Scientist: The target is a response regulator receiver protein from Verrucomicrobiota: MHTVKPILLVEDNEDDVFFMKRAAKTAEIADPLLVATDGQEAIDFLSGTGIYADRDKYPIPSLVLLDLKLPRKSGHEVLQWIRAQSQFKTLIVIILSTSREGRDVELAYQSGANSYLVKPTGSPQLTEMARSLKDYWLKQNVFAP

The starting design is a 68-residue minibinder: SDSNRLIIIERIDGKIYEFEFDFDKGKLEVYLIENGKRKKVNAPFRIFFRNARVEALVKFLLKLMRRR

A model of the two together, with the target as the first chain:
């Protein structure tokens, strides 16, 4: 039995949220895409704080897409918090960032990121990025590494 | 430049590799990221066949090349 869990997109930019939702639809990602608009909201979502206590409405996600530049708490801080929680040691966290700086990449992996995707600015490239998520991260089964 | 590339960065066996697919040229380049710097990887497929996760990523990227 396989239950469909949401993908949590942590992104403060409304345009980036809109384009990611459209790319996910075009890539035929069936998983619901839920949005946290800053780092503290992402933490509240994952910890089940406030409105997020209703886990029928806000299930624990199967995958987190995490922007590094966020208000209140940075994406690095959110990632570090996630990995400090025993229940989230195996949660798939994929960085989604405009940064290609080697230091940002190295810090993300040191902090426990599973993958790092550089945000394209073009819609076809964003759609292919969404397809890579579908094919590589969302279609993995018990025999995948 | 960046607008016409798909860039996926993966940690493989403790090392960080950047996979860059250029949609205009249909070209895949792979770089090792080490100490904040990028070094082009020659003969990258030897590394990739040792890791099934990376094999899946490479197959995806090769499929993109063929669709051009």
């Amino acid at each position: 039995m396989h239950t469909v869990k949401p993908i949590l997109l942590v992104e403060d930019n409304e345009d980036d949220v809109f384009f990611m939702k459209r790319a996910a639809k075009t890539a035929e990602i069936a998983d619901p895409l839920l949005v946290a608009t800053d780092g503290q909201e992402a933490i509240d979502f994952l910890s089940g704080t406030g409105i997020y206590a209703d886990r029928d409405k806000y299930p624990i996600p199967s995958l987190v897409l995490l922007d590094l530049k966020l208000p209140r708490k940075s994406g690095h801080e959110v990632l570090q918090w996630i990995r400090a929680q025993s229940q989230f040691k195996t949660l798939i966290v994929i960085i989604l960032s405009t940064s290609r700086e080697g230091r940002d990449v190295e810090l993300a992996y040191q902090s426990g990121a599973n993958s790092y995707l550089v945000k394209p600015t073009g819609s076809p490239q964003l759609t292919e990025m969404a397809r890579s998520l579908k094919d590589y991260w969302l279609k993995q089964n018990v025999f995948a590494p | 430049s960046d607008s016409n590339r798909l860039i996926i960065i993966e940690r493989i066996d403790g090392k960080i590799y950047e996979f860059e697919f250029d949609f205009d040229k249909g070209k895949l380049e792979v770089y090792l990221i080490e100490n904040g710097k990028r070094k082009k990887v020659n003969a990258p497929f030897r590394i990739f066949f040792r890791n099934a996760r990376v094999e899946a990523l490479v197959k995806f990227l090769l499929k993109l090349m063929r669709r051009r």

Where do they meet?

Colleague: The binder's first strand pairs with the target's strand at Y116 and V118. Its second and third strands reach target R100, E106 and Y109, while its second helix lies against the target helix bearing E128, S132 and Y136. All structures and binding outcomes here are computed predictions, not measurements.

Scientist: What does I7R/R11Y/E18R do to target engagement?

Colleague: Engagement is predicted to be far weaker. In the starting template, binder I7 rests against target R100 and V118, R11 contacts target Y109, and E18 forms a salt bridge with R100. The mutant cannot be placed reliably. New arginines near R100 may be repelled, but no substitution can be blamed individually.

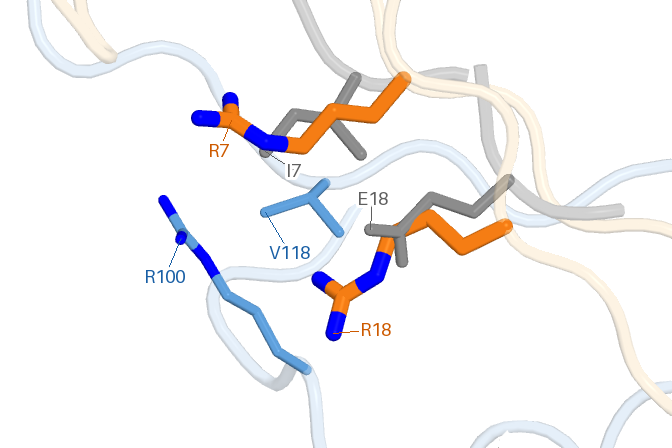
I7R and E18R near target R100 and V118, with old side chains gray, new ones orange and target residues blue. The close-ups each come from a single predicted structure, whose polar contacts are dashed; some don't hold up in repeat predictions, and the text doesn't count them.

Scientist: Which way does binding move with E10R?

Colleague: Sharply downward, in the prediction. Binder E10, on the first strand, hydrogen bonds to target S115, and with arginine no dependable arrangement emerges. A longer, positive side chain presumably cannot replace the carboxylate as a hydrogen bond acceptor.

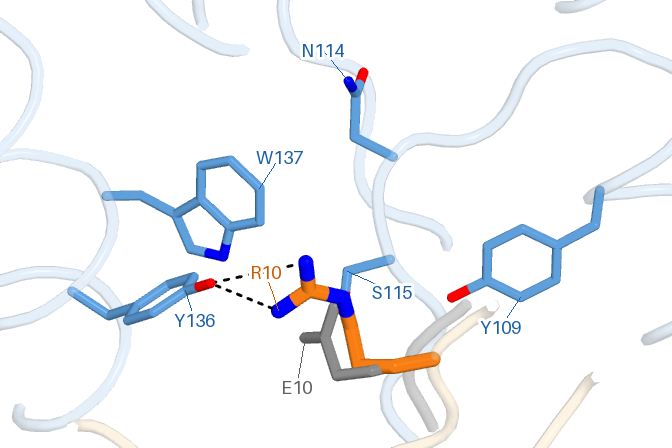
E10R with target S115, Y136 and W137.

Scientist: Does I16F reduce binding?

Colleague: Yes, predicted binding drops. Binder I16, on the second strand, lies against target E106 and Y109. Phenylalanine also reaches V105, but binder R11 loses its hydrogen bond to the Y109 backbone and binder I33 leaves E106. The ring may be displacing its neighbors.

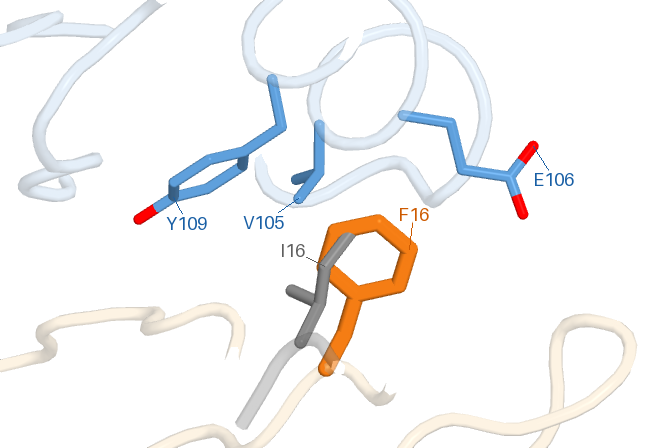
I16F with target V105, E106 and Y109.

Scientist: What happens to affinity with R53Y?

Colleague: Predicted affinity holds steady, so the template keeps R53. This second-helix arginine touches and hydrogen bonds to target Y136. Tyrosine contacts L117, S132 and Y136, bonding to S132 instead. Losses elsewhere, including binder R67's salt bridge to target E128, may cancel the gain.

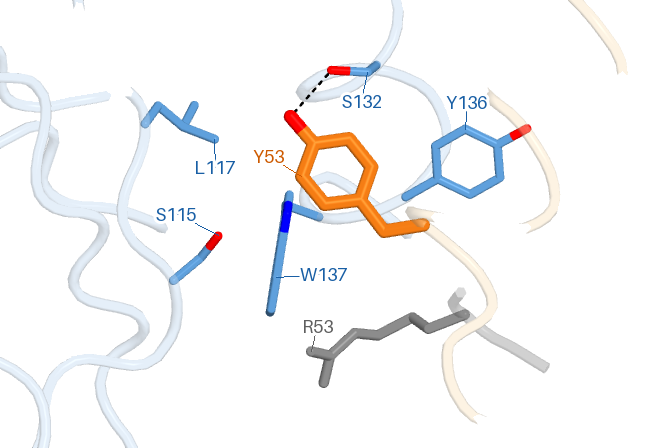
R53Y with target L117, S132 and Y136, the old binder overlaid on the new pose.

Scientist: After L6F, does binding go down?

Colleague: Yes, it is predicted to go down. Binder L6, on the first strand, fits against target E128 and M129, whereas phenylalanine keeps only M129. A flat, rigid ring seems to match this helix surface less well than leucine.

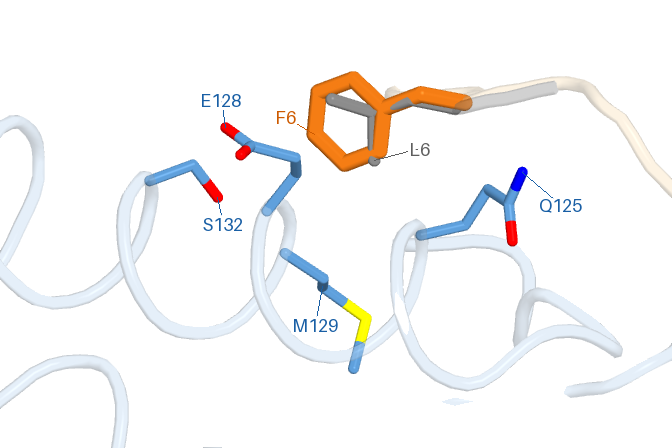
L6F with target E128 and M129.

Scientist: Does L6N/I7A/E34M disrupt association?

Colleague: Yes, severely, according to the prediction, which finds no trustworthy complex. Binder L6 and I7 normally cover target M129 and V118, while E34, on the third strand, only grazes target E106. Stripping hydrophobic surface from the pairing strand is a plausible cause, though the effects are not separated.

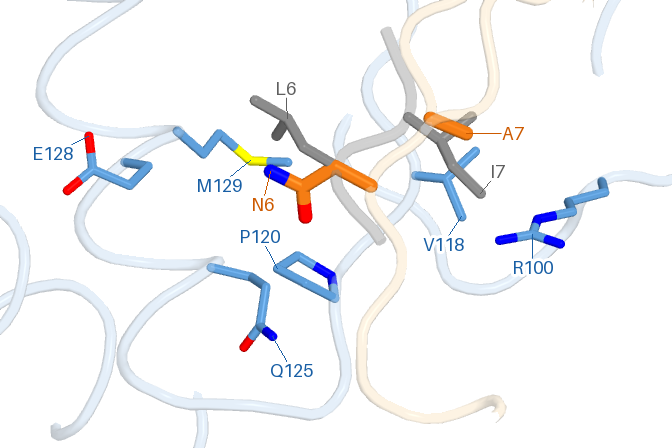
L6N and I7A with target R100, V118, E128 and M129.

Scientist: What should F60N do to engagement?

Colleague: Engagement is predicted to strengthen, and this mutant becomes the template. Binder F60, on the second helix, lies across target E128, R131, S132 and D135. Asparagine merely brushes Y136, and binder R67 loses both its salt bridge with E128 and its proximity to the like-charged R131. A small amide may suit this polar patch, but the contacts do not clearly explain the gain.

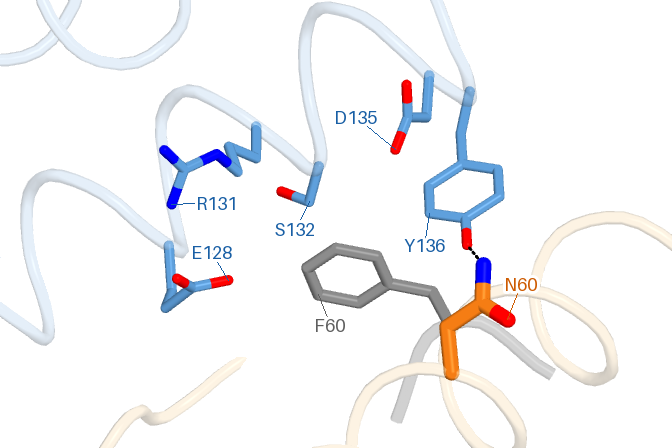
F60N with target E128, R131, S132, D135 and Y136.

Scientist: In which direction does N35D shift binding?

Colleague: Neither, as modelled, so N35 stays. This binder loop residue hydrogen bonds to target E106 through its backbone, which aspartate can do too. A new contact between binder L57 and target S132 brings no evident benefit.

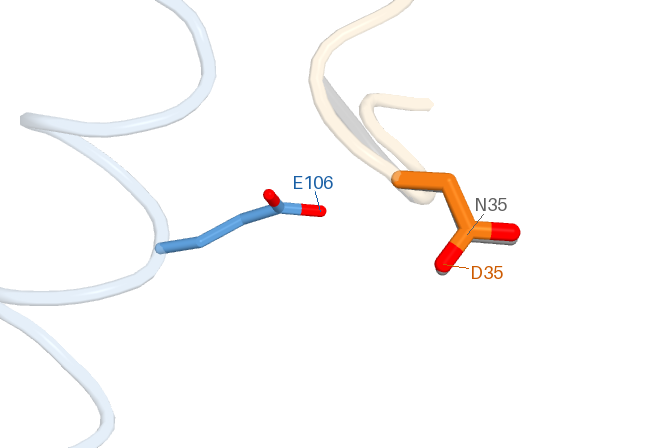
N35D with target E106.

Scientist: Is binding reduced by L6V/I8K/L64Q?

Colleague: Yes, predicted binding is greatly reduced, with no credible docking. In the template, binder L6 sits by target M129, I8 by L117, and second-helix L64 by E128. Burying a lysine against L117 could be costly, but the shortened residue 6 and polar residue 64 may contribute.

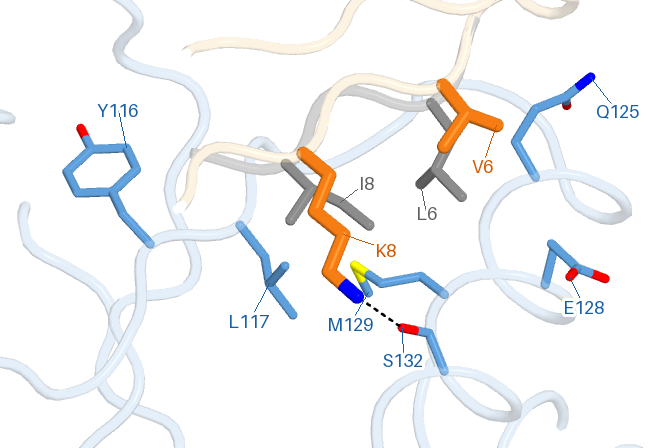
L6V and I8K with target L117, E128 and M129.

Scientist: How does affinity respond to I9F/R38H/N60F?

Colleague: Predicted affinity rises, making this the template. On the binder's first strand, F9 keeps isoleucine's contacts with target V105, Y109 and Y116, extends to R100 and V118, and adds a backbone hydrogen bond to S115. On the fourth strand, H38 retains the bond to the target R100 backbone without holding arginine's positive charge beside it. The restored F60 meets target R131 and S132, while binder D2 gains a salt bridge to R100 and E10 a hydrogen bond to target Y136. Fuller packing and less repulsion could both help.

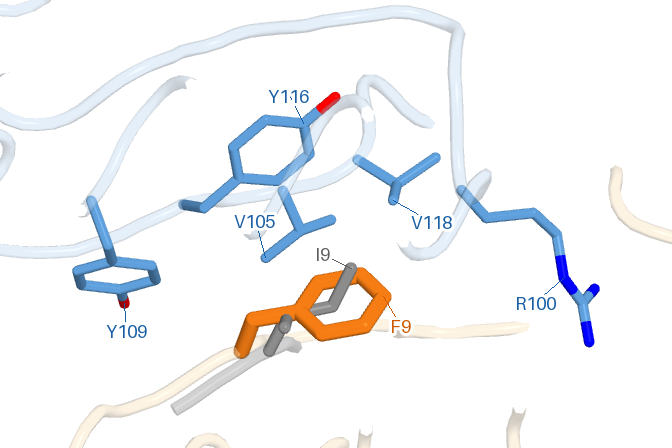
I9F with target R100, V105, Y116 and V118.

Scientist: Does binding fall after N35D/A43L/K63R?

Colleague: No, it is expected to stay level, and the template is unchanged. Binder residue 35 keeps its backbone bonds to target R103 and E106, and loop residue 43 makes no lasting contact either way. R63, on the second helix, adds a salt bridge to target D135 that lysine lacks here, perhaps too exposed to water to matter.

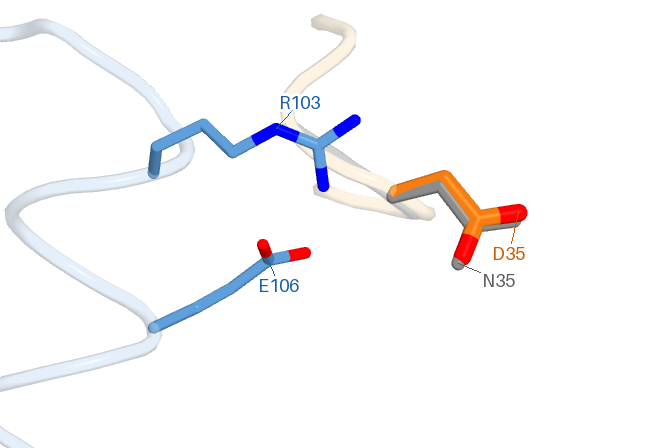
N35D with target R103 and E106.

Scientist: Is association disrupted by R53W?

Colleague: Yes, modelled association weakens. Binder R53 now lies along target Y136, W137 and Q140. Tryptophan gives up Q140 and adds I94, S115, L117 and S132, but binder D2 loses its salt bridge to target R100, and N4 its hydrogen bond to target Q125. Accommodating a ring larger than tyrosine's may shift the whole binder.

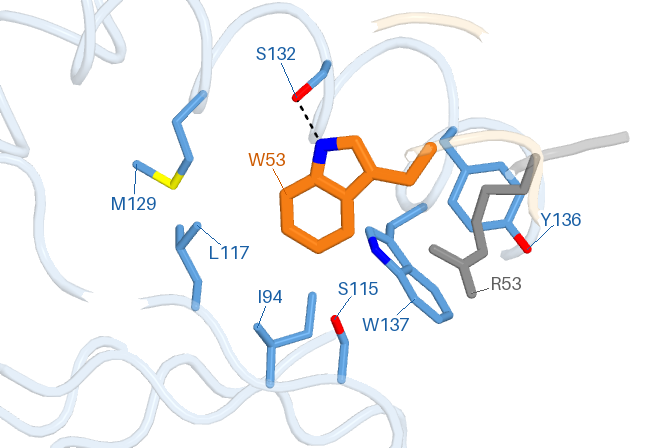
R53W with target I94, L117, S132, Y136 and W137, the old binder overlaid on the new pose.

Scientist: What consequence does F9W have for engagement?

Colleague: Much weaker engagement is predicted. Tryptophan preserves the backbone hydrogen bonds but loses phenylalanine's contacts with target R100 and V118. Binder I33 and N35 also let go of target E106, suggesting that the bulkier ring pries the neighboring sheet away.

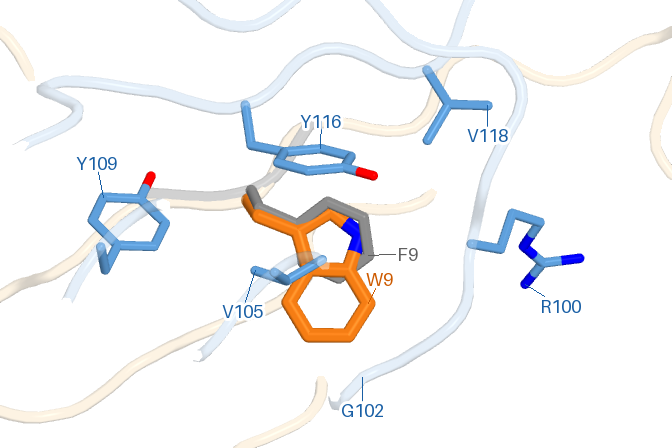
F9W with target R100, V105, Y116 and V118.

Scientist: Which way does R50K move binding?

Colleague: No change is predicted, and R50 stays. Neither side chain makes sustained contact with the target from this binder loop, and the charge is conserved.

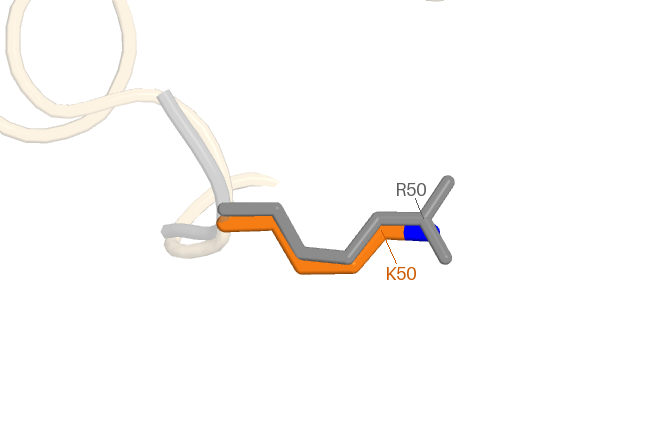
R50K, with no target residue near enough to draw.

Scientist: Does L64D lessen binding?

Colleague: Yes, by a large margin in the prediction. Binder L64 leans on target E128, and aspartate puts a negative charge against that carboxylate. Binder D2 also loses target R100, and E10 loses Y136, so the likely repulsion may unsettle distant parts of the interface.

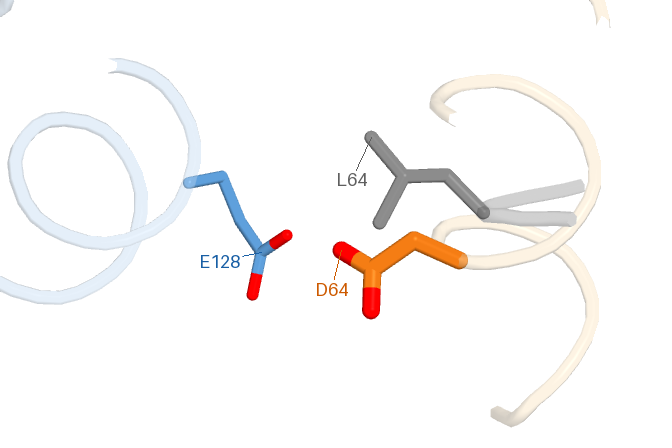
L64D with target E128.

Scientist: What becomes of affinity with D2Y?

Colleague: Computed affinity is about the same, so D2 remains. Near the binder's N terminus, a salt bridge to target R100 gives way to tyrosine packing against that arginine, apparently an even trade.

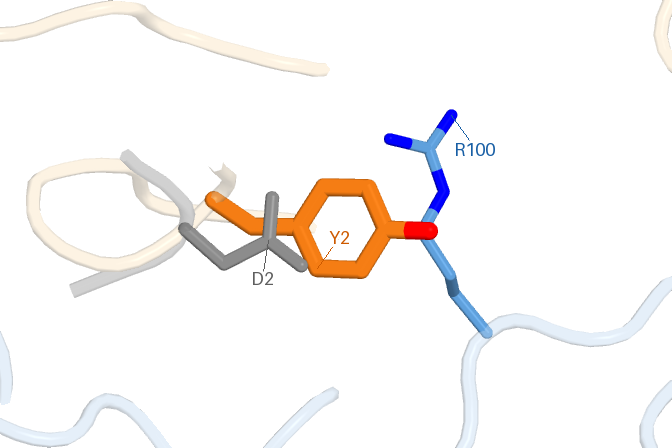
D2Y with target R100.

Scientist: And after S3E, does binding decline?

Colleague: No, predicted binding stays level, and the template keeps S3. Serine and glutamate both just skim target T121 and Q125 from the binder's opening loop, so the new charge probably has little to act on.

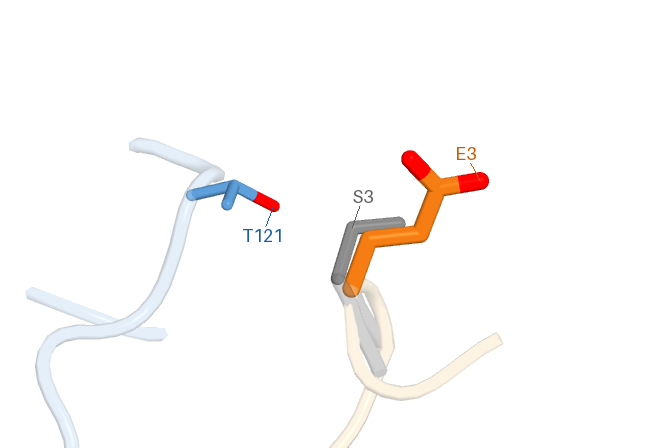
S3E with target T121.

Scientist: Does E10Y/E34R/R53E interfere with association?

Colleague: Yes, predicted association is far poorer. Binder Y10 still touches target Y136 but lacks glutamate's hydrogen bonds to S115 and Y136. E53 abandons arginine's contacts with target Y136, W137 and Q140, while binder residue 34 remains marginal. The losses around Y136 seem the likeliest cause, despite a new salt bridge from binder K63 to target D135.

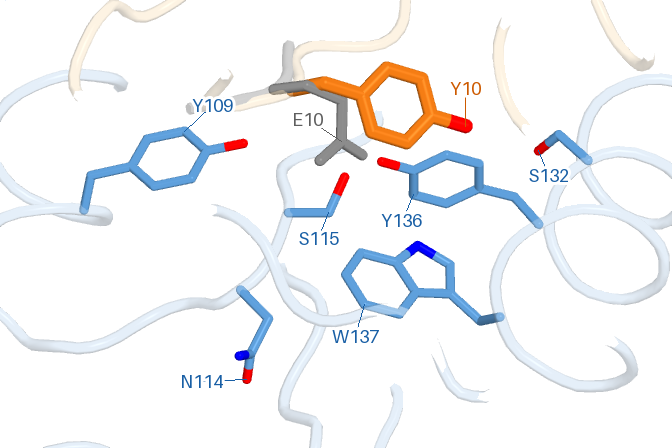
E10Y with target S115, Y136 and W137.

Scientist: What would E18M do to engagement?

Colleague: Probably nothing, by the prediction, and it is not adopted. Binder E18, on the second strand, forms a salt bridge with target R100, which methionine hardly reaches. Binder D2 and E20 also pair with R100 and may make E18 dispensable.

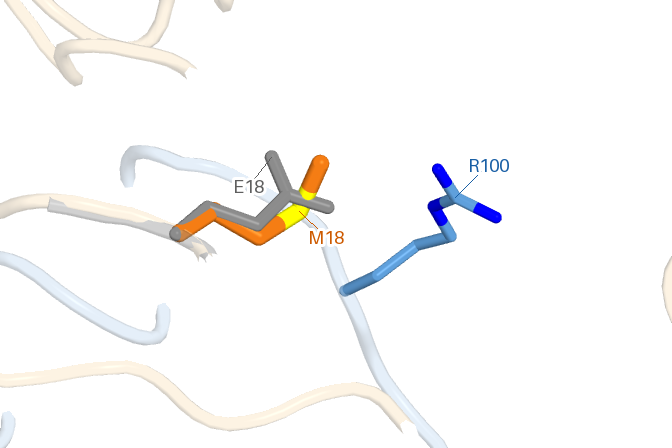
E18M with target R100.

Scientist: Which design is best overall?

Colleague: The starting design with I9F/R38H, since position 60 returns to phenylalanine. Together these substitutions give far better predicted binding than the start, though their separate shares are unknown. Its sequence is: SDSNRLIIFERIDGKIYEFEFDFDKGKLEVYLIENGKHKKVNAPFRIFFRNARVEALVKFLLKLMRRR

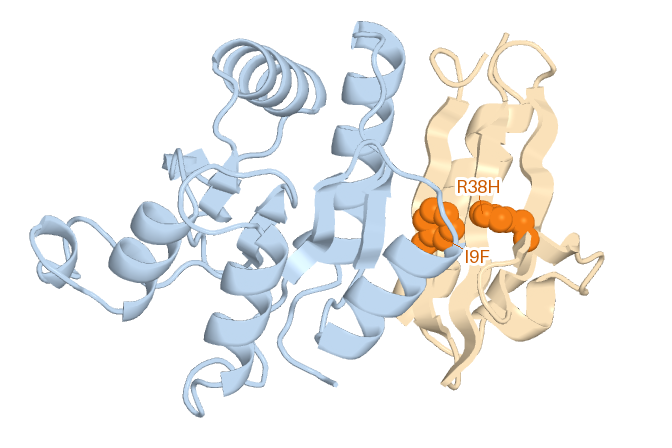
The final complex, with the target pale blue, the binder pale orange and the I9F and R38H side chains as orange spheres.

Scientist: What does this target want from a binder?

Colleague: The predictions favor a hydrophobic strand paired with target Y116 and V118: leucine at binder position 6, isoleucines at 7 and 8, and phenylalanine at 9, followed by glutamate at 10 to bond with target S115 and Y136. Around it they favor binder I16 against target Y109, L64 against E128, and R53 along Y136, where tyrosine is also tolerated in the starting design. Near target R100, the favored design has histidine at 38 and acidic neighbors, although D2 or E18 can be replaced singly. Position 60 need not be aromatic, and loop positions 3, 35, 43 and 50 tolerate the substitutions tried.

The predictions argue against phenylalanine at binder 6 or 16, tryptophan at 9 or 53, arginine at 10 and aspartate at 64, as well as combinations that put polar or charged residues at 6 to 8. Extra local contacts appear to be worth little when the rest of the interface must loosen to make room.